# Side-chain preferences of a minibinder for a DUF2281 protein

The helical binding surface of the DUF2281 domain-containing protein from Cyanophyceae mixes tryptophans and leucines with acidic and basic side chains. A binder has to cover the nonpolar groups while leaving the charges with either water or a suitable partner. Here, variants of an 82-residue minibinder approach that surface with two helices. A structure prediction model supplies every structure and effect on binding, so these are plausible estimates and not measurements.

Target sequence: MPTLTLTDEQVIELAQKLPDRKKHELLKLLLMQPWESWAKLTHDGPEKARQAAAQRGKDWDGMTEDEREEFIDELLHED

Starting binder: SSKEREKKKELTEIILTLFLESAQEHIKNFLKGLDAIYDSKDLSKEEKKKLIKKLFKNYMKLNKKMQKTFKEIMEKREKYQQ

Predicted complex (target, then binder):
Amino acid sequence: MPTLTLTDEQVIELAQKLPDRKKHELLKLLLMQPWESWAKLTHDGPEKARQAAAQRGKDWDGMTEDEREEFIDELLHED
Amino acid sequence: SSKEREKKKELTEIILTLFLESAQEHIKNFLKGLDAIYDSKDLSKEEKKKLIKKLFKNYMKLNKKMQKTFKEIMEKREKYQQ
Repeated sequence: MPTLTLTDEQVIELAQKLPDRKKHELLKLLLMQPWESWAKLTHDGPEKARQAAAQRGKDWDGMTEDEREEFIDELLHED
Repeated sequence: SSKEREKKKELTEIILTLFLESAQEHIKNFLKGLDAIYDSKDLSKEEKKKLIKKLFKNYMKLNKKMQKTFKEIMEKREKYQQ
């Protein structure tokens, strides 16, 4: 039985051809598997994020997504 | 020192928590955008396909960036567990 090898573009094209319900299910599987594992790790995640940001004078809830990414990058490379 | 290493280990867990919360928000925003396209009454079927393809490609770019950041976090996490 041959193994199917797909480029990123081919995956996108196949996903576009699915019925809408199946597109949603496939997208959920592709995007949510790390989230399901991460949900177990992120118990109280929003509150922990607020507290960690507040310790550094930041309002987590008031941040845009780009501001949050930059904040994370700063912490990751902080010495 | 043992105390300094423990502080860096704790900071890395905090960074991981922040990253996971941010990543979940990106996924939620992508799904909201997808729903908005599907539910539009002003777009033809072909316009919806084109916008969904564009939205998915943009999300895949973001996903690659998130994977790179996640890899850095996990490398630091591994470093301080030893």

Each variant is made from, and compared with, the working design, meaning the best design so far. Substitutions carry forward only when the variant outperforms it.

## Interface margins and the middle of helix 1

With glycine in place of binder Leu11 and methionine in place of Tyr59, predicted binding is reduced. On helix 1, Leu11 grazes target Arg56, Leu75 and Glu78, whereas glycine makes no lasting contact. On helix 2, Met59 rests against target Leu31 more fully than tyrosine does. Glycine's low helix propensity may outweigh that gain, but the two effects are not separated.

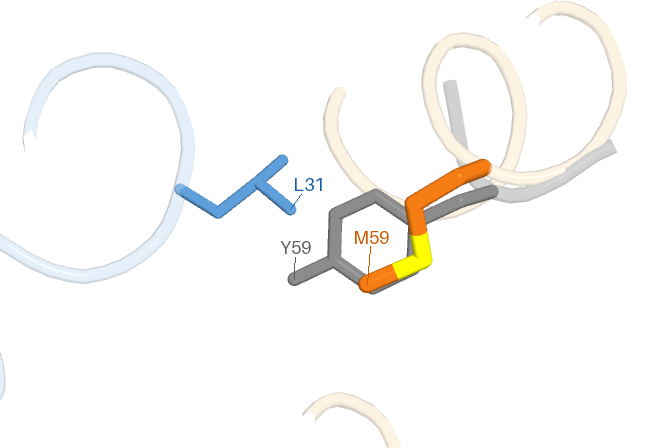
Methionine (orange, new) in place of binder Tyr59 (gray, old), beside target Leu31 (blue). Each close-up shows one of several predicted models, with close polar atoms joined by dashes; only those that persist from model to model count as bonds in the text.

Tyrosine in place of binder Thr17, together with phenylalanine in place of Ala23, leaves predicted binding essentially unchanged. Position 17 exchanges target Lys48 for Thr42, Pro46 and Ala49, and position 23 newly reaches target Trp38. Contacts also shift around target Glu65 and Glu69, where binder His26 lets go and Asn29, Leu62 and Thr69 engage. The gains and losses may cancel.

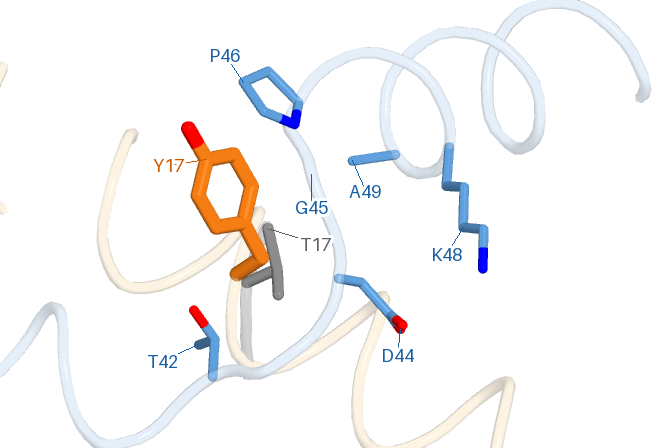
Tyrosine in place of binder Thr17, near target Thr42, Pro46, Lys48 and Ala49.

The calculation disfavors tyrosine in place of binder Glu21 combined with lysine in place of Gln24. In the working design, Glu21 lies against target Pro46 and Trp60, while Gln24 touches and hydrogen-bonds to target Trp35. The variant cannot be placed reliably on the target, so no new contacts are available to explain the decline.

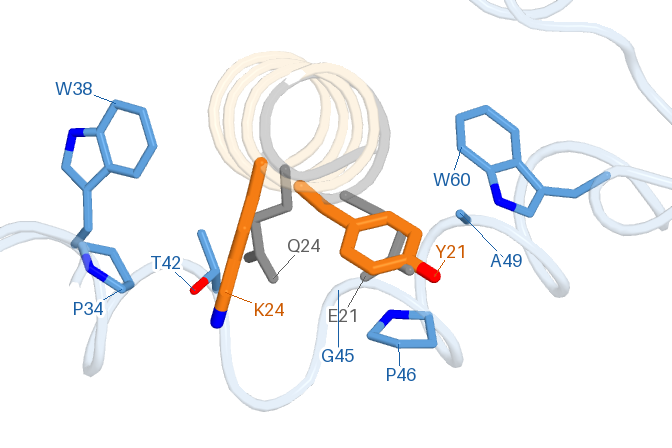
Tyrosine and lysine in place of binder Glu21 and Gln24, near target Trp38, Thr42, Pro46 and Trp60.

## Aromatic and aliphatic positions on both helices

Tyrosine in place of binder Lys57 makes little difference in silico. Neither side chain at this helix 2 position holds a contact with the target, which probably explains why a charge can be exchanged for a ring.

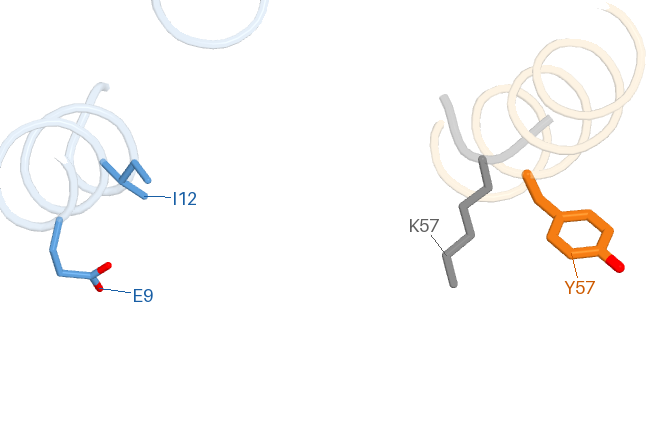
Tyrosine in place of binder Lys57, with target Glu9 and Ile12.

The modelled interface deteriorates with tryptophan in place of binder Ile27 and arginine in place of Tyr38. Ile27 sits against target Trp35, which the larger tryptophan only brushes. Farther along helix 1, Arg38 loses the tyrosine's contact with target Asp20. The binder also adopts a different pose, and the decline cannot be assigned to either substitution alone.

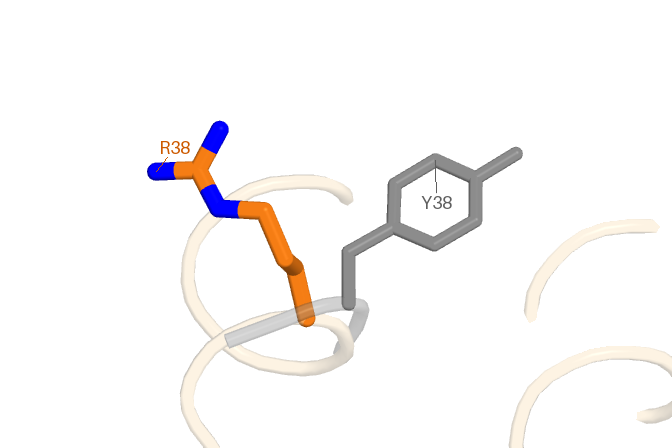
Arginine in place of binder Tyr38, with the old binder overlaid on the new pose and no target residue near enough to draw.

Phenylalanine in place of binder Gln24, with asparagine in place of Phe70, is expected to leave affinity about the same. Position 24 gives up its hydrogen bond to target Trp35 and meets target Met32 and Trp38, while position 70 loses its contact with Trp38. The new ring on helix 1 may compensate for the one removed from helix 2.

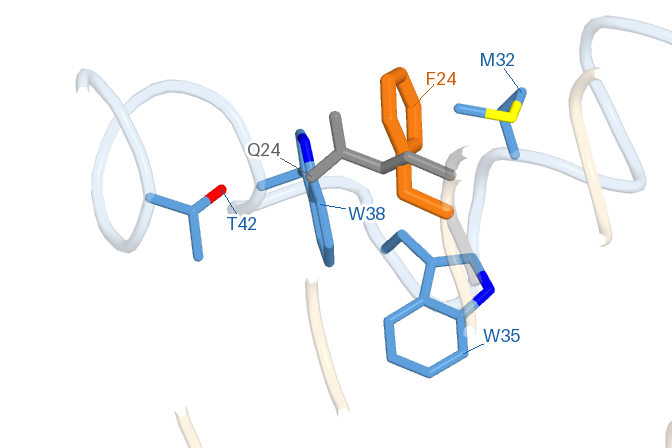
Phenylalanine in place of binder Gln24, among target Met32, Trp35, Trp38 and Thr42.

Tryptophan in place of binder Ile15 is expected to reduce affinity sharply. The isoleucine nestles against target Leu75 and Leu76, whereas the variant has no dependable bound arrangement. Both side chains are hydrophobic, so a likely reason is that the broad, rigid indole does not fit this leucine patch.

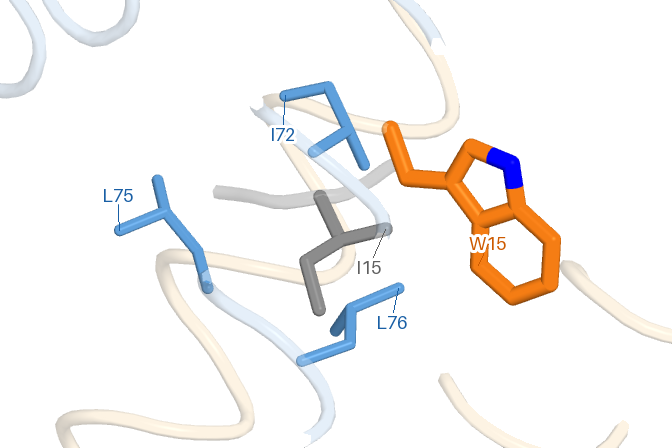
Tryptophan in place of binder Ile15, beside target Ile72, Leu75 and Leu76.

## Helix 1 beside the target's charged residues

Predicted binding is improved by lysine in place of binder Leu11 together with aspartate in place of Ile27. Where leucine makes only glancing contact, Lys11 forms a salt bridge with target Glu78 and a hydrogen bond to the backbone of target Leu75, despite the nearby positive charge of target Arg56. Asp27 gives up the isoleucine's contact with target Trp35 and skims target Leu31. Elsewhere, binder Glu25 no longer sits near the like-charged target Glu65, although binder His26 and Lys65 lose polar bonds to target Glu69. The lysine's new partners are a plausible explanation, but its effect is not isolated. Both substitutions enter the working design.

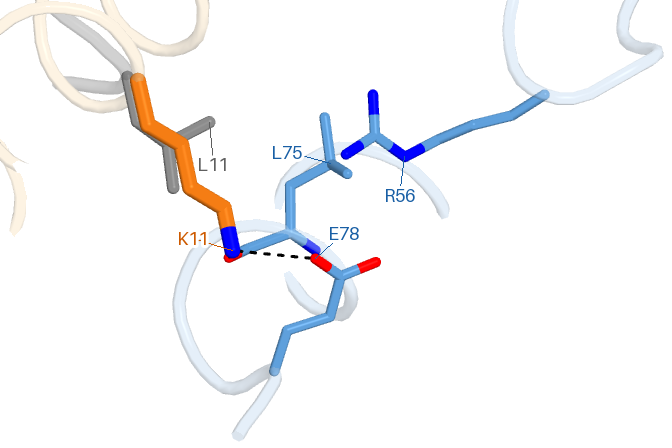
Lysine in place of binder Leu11, with target Arg56, Leu75 and Glu78.

Valine in place of binder Leu31 outperforms the working design in silico and is carried forward. The shorter side chain keeps contact with target Lys28 and Met32 but no longer reaches the target's own Leu31. Meanwhile, binder Leu34 gains target Lys28 and binder Phe56 gains target His24, suggesting that less bulk here lets neighboring side chains settle closer.

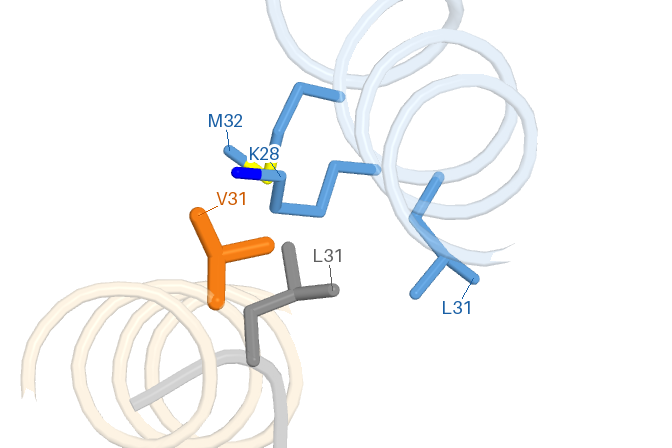
Valine in place of binder Leu31, facing target Lys28, Leu31 and Met32.

With glutamate in place of binder Thr17, predicted binding stays level. Threonine lies against target Lys48, whereas glutamate makes only slight contact and forms no salt bridge, despite its complementary charge. Binder Ser22 also loses contact with target Arg68, at no evident cost.

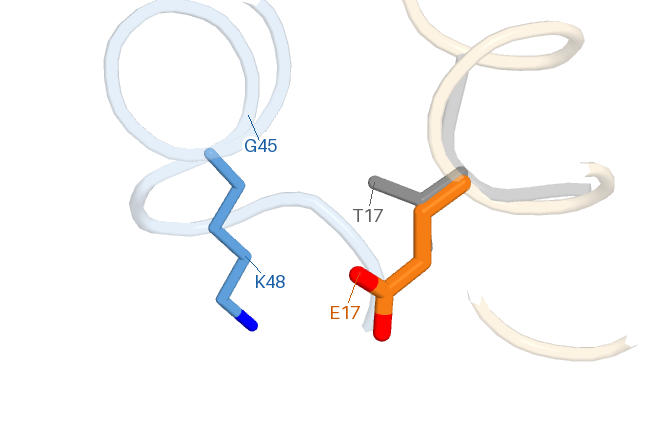
Glutamate in place of binder Thr17, near target Gly45 and Lys48.

The calculation is indifferent to alanine in place of binder Gln24. In the current working design, glutamine touches target Trp35 without a hydrogen bond, and a methyl group appears sufficient to maintain that contact. Binder Asp27 also comes to rest against the same ring.

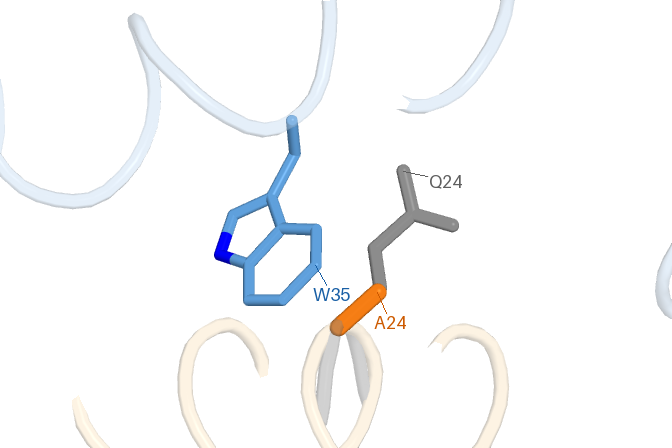
Alanine in place of binder Gln24, beside target Trp35.

## The two ends of the interface

Asparagine in place of binder Glu72 has no appreciable effect on predicted affinity. This helix 2 position keeps its contact with target Leu76 and loses a hydrogen bond to target His77. It also sheds a negative charge close to target Asp73, and relief of that repulsion may offset the missing bond.

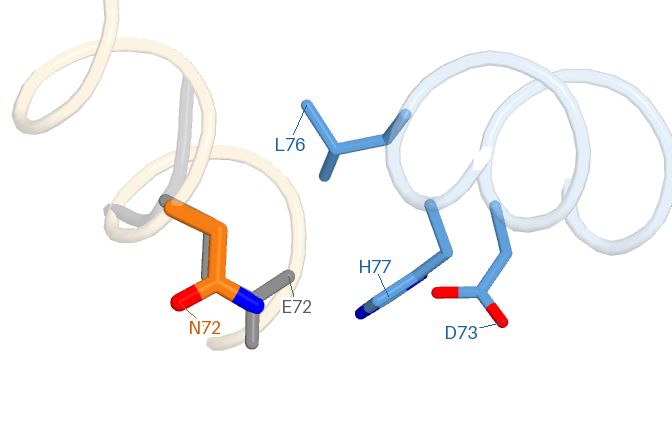
Asparagine in place of binder Glu72, with target Asp73, Leu76 and His77.

Serine in place of binder Tyr38, paired with glycine in place of Ile73, is strongly disfavored by the calculation. Serine retains a hydrogen bond to target His24 but lacks the ring that now lies across target Arg21 and His24. At the other end, Gly73 keeps little of the isoleucine's contact with target Leu76 and may destabilize helix 2. Binder Val31 also parts from target Met32, and binder Phe56 from target His24 and Leu27. Widespread loss of packing is the likely cause, though each substitution's share is unknown.

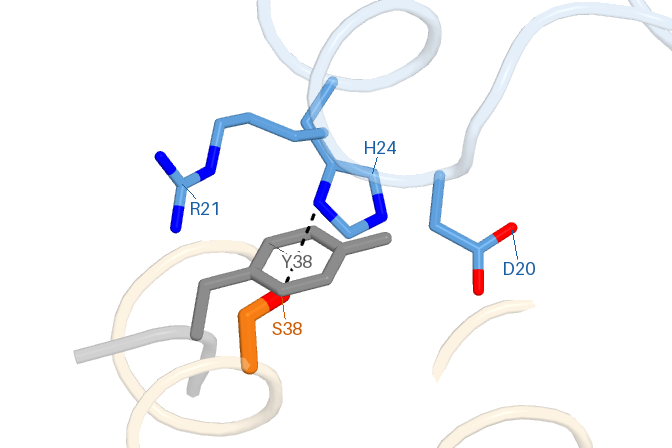
Serine in place of binder Tyr38, near target Asp20, Arg21 and His24.

Valine in place of binder Ile15 performs on a par with the working design in silico. Like isoleucine, it meets target Leu75 and Leu76. Nearby, binder Lys11 gains a hydrogen bond to the backbone of target Glu78 and is no longer close to target Arg56. Set beside the tryptophan result, this suggests that the patch suits compact, branched side chains.

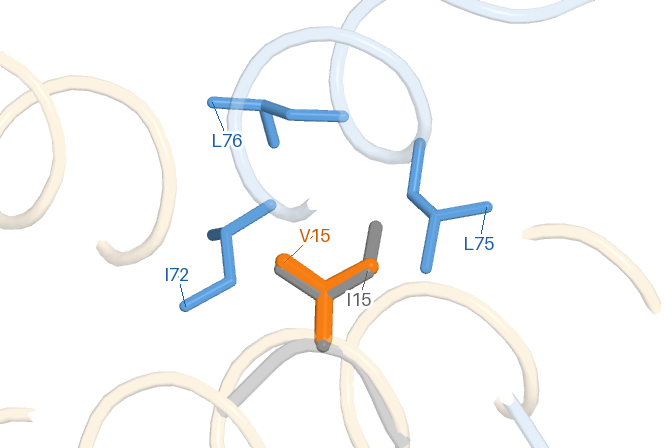
Valine in place of binder Ile15, beside target Ile72, Leu75 and Leu76.

## The surface around target Ala49 and Trp60

Tyrosine in place of binder Glu21 and lysine in place of Gln24, now in a design carrying Lys11, Asp27 and Val31, leave predicted binding about the same. Tyr21 adds target Gly45 and Ala49 to the glutamate's contacts with Pro46 and Trp60, and position 24 moves from target Trp35 to Trp38. Possibly offsetting this, binder Leu18 exchanges target Ala52 and Trp60 for Lys48. The same pair is disfavored in the starting design, so its computed effect depends on the surrounding sequence.

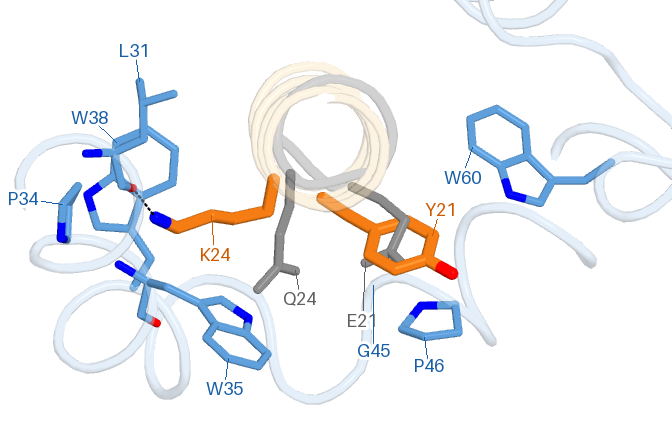
Tyrosine and lysine in place of binder Glu21 and Gln24, with target Trp35, Trp38, Gly45, Pro46 and Trp60.

The modelled interface neither improves nor deteriorates noticeably with phenylalanine in place of binder Ile14. The ring turns a marginal contact with target Ala52 into a firm one. However, binder Thr17 loses target Lys48 and binder Leu18 loses target Trp60, so the added bulk may simply redistribute the packing.

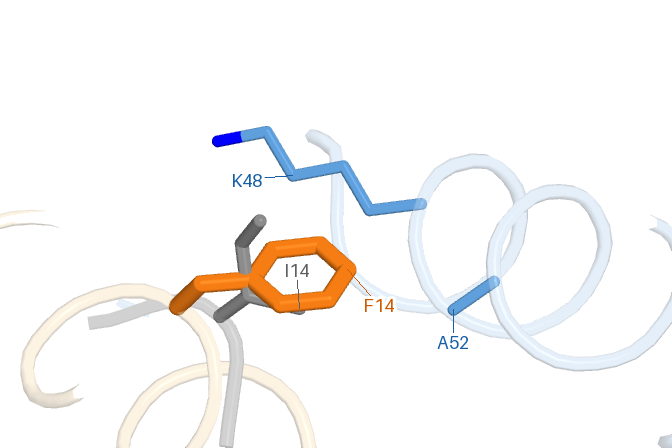
Phenylalanine in place of binder Ile14, near target Lys48 and Ala52.

Isoleucine in place of binder Leu18, with lysine in place of Gln24, is expected to enhance affinity, and both are retained. Ile18 keeps the leucine's contacts with target Ala49, Trp60 and Ile72 while exchanging Ala52 for Lys48. Lys24 stays against target Trp35 and adds a hydrogen bond to target Thr42, a dual role suited to a long aliphatic chain with a polar tip. Binder Phe19 also gains target Ile72, and binder Asp27 gains target Trp35. Either substitution, or both, could be responsible.

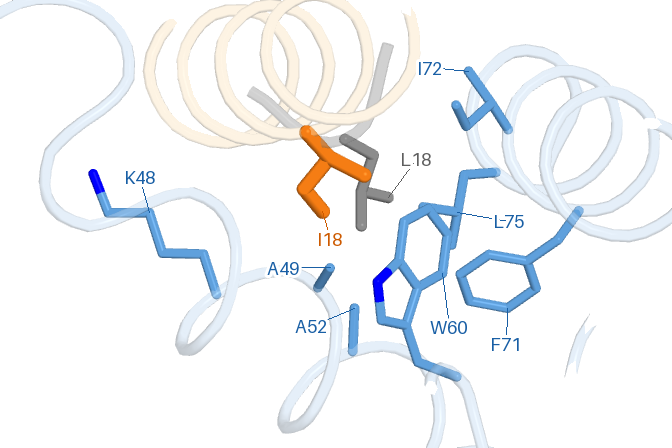
Isoleucine in place of binder Leu18, among target Lys48, Ala49, Ala52, Trp60 and Ile72.

## The whole interface

This last variant is the best overall, and its predicted binding is greatly improved over the start. It differs from the starting binder by Lys11, Ile18, Lys24, Asp27 and Val31.

Final binder: SSKEREKKKEKTEIILTIFLESAKEHDKNFVKGLDAIYDSKDLSKEEKKKLIKKLFKNYMKLNKKMQKTFKEIMEKREKYQQ

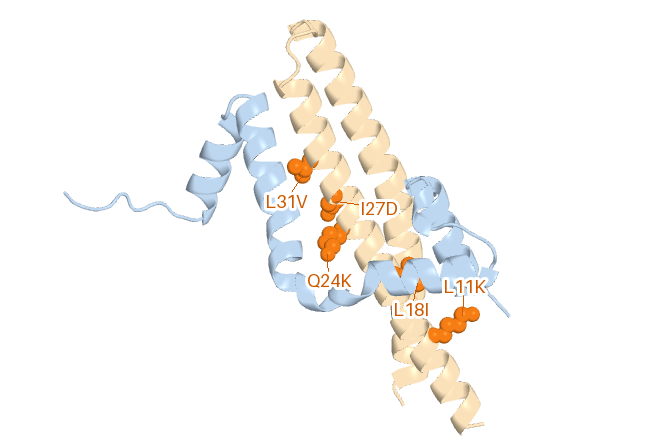
The final complex, with the target in pale blue, the binder in pale orange and side chains that differ from the start as orange spheres.

The predictions favor compact aliphatic side chains along binder helix 1: isoleucine or valine at position 15 against target Leu75 and Leu76, and valine over leucine at 31 against target Lys28 and Met32. Isoleucine at 18, facing target Ala49, Trp60 and Ile72, is favored jointly with lysine at 24, although alanine is also tolerated at 24. Lysine at 11, opposite target Glu78, is likewise supported only as a pair with aspartate at 27, which hydrogen-bonds to target Trp35 in the final model.

At the ends of the site, the predictions favor keeping binder Tyr38 across target Arg21 and His24, and binder Ile73 against target Leu76, although neither is varied alone. Added rings at binder positions 14 and 57, or an acid at 17, bring no computed benefit. What the predictions most clearly disfavor is a side chain as bulky as tryptophan at position 15, and the combined loss of packing surface at positions 38 and 73.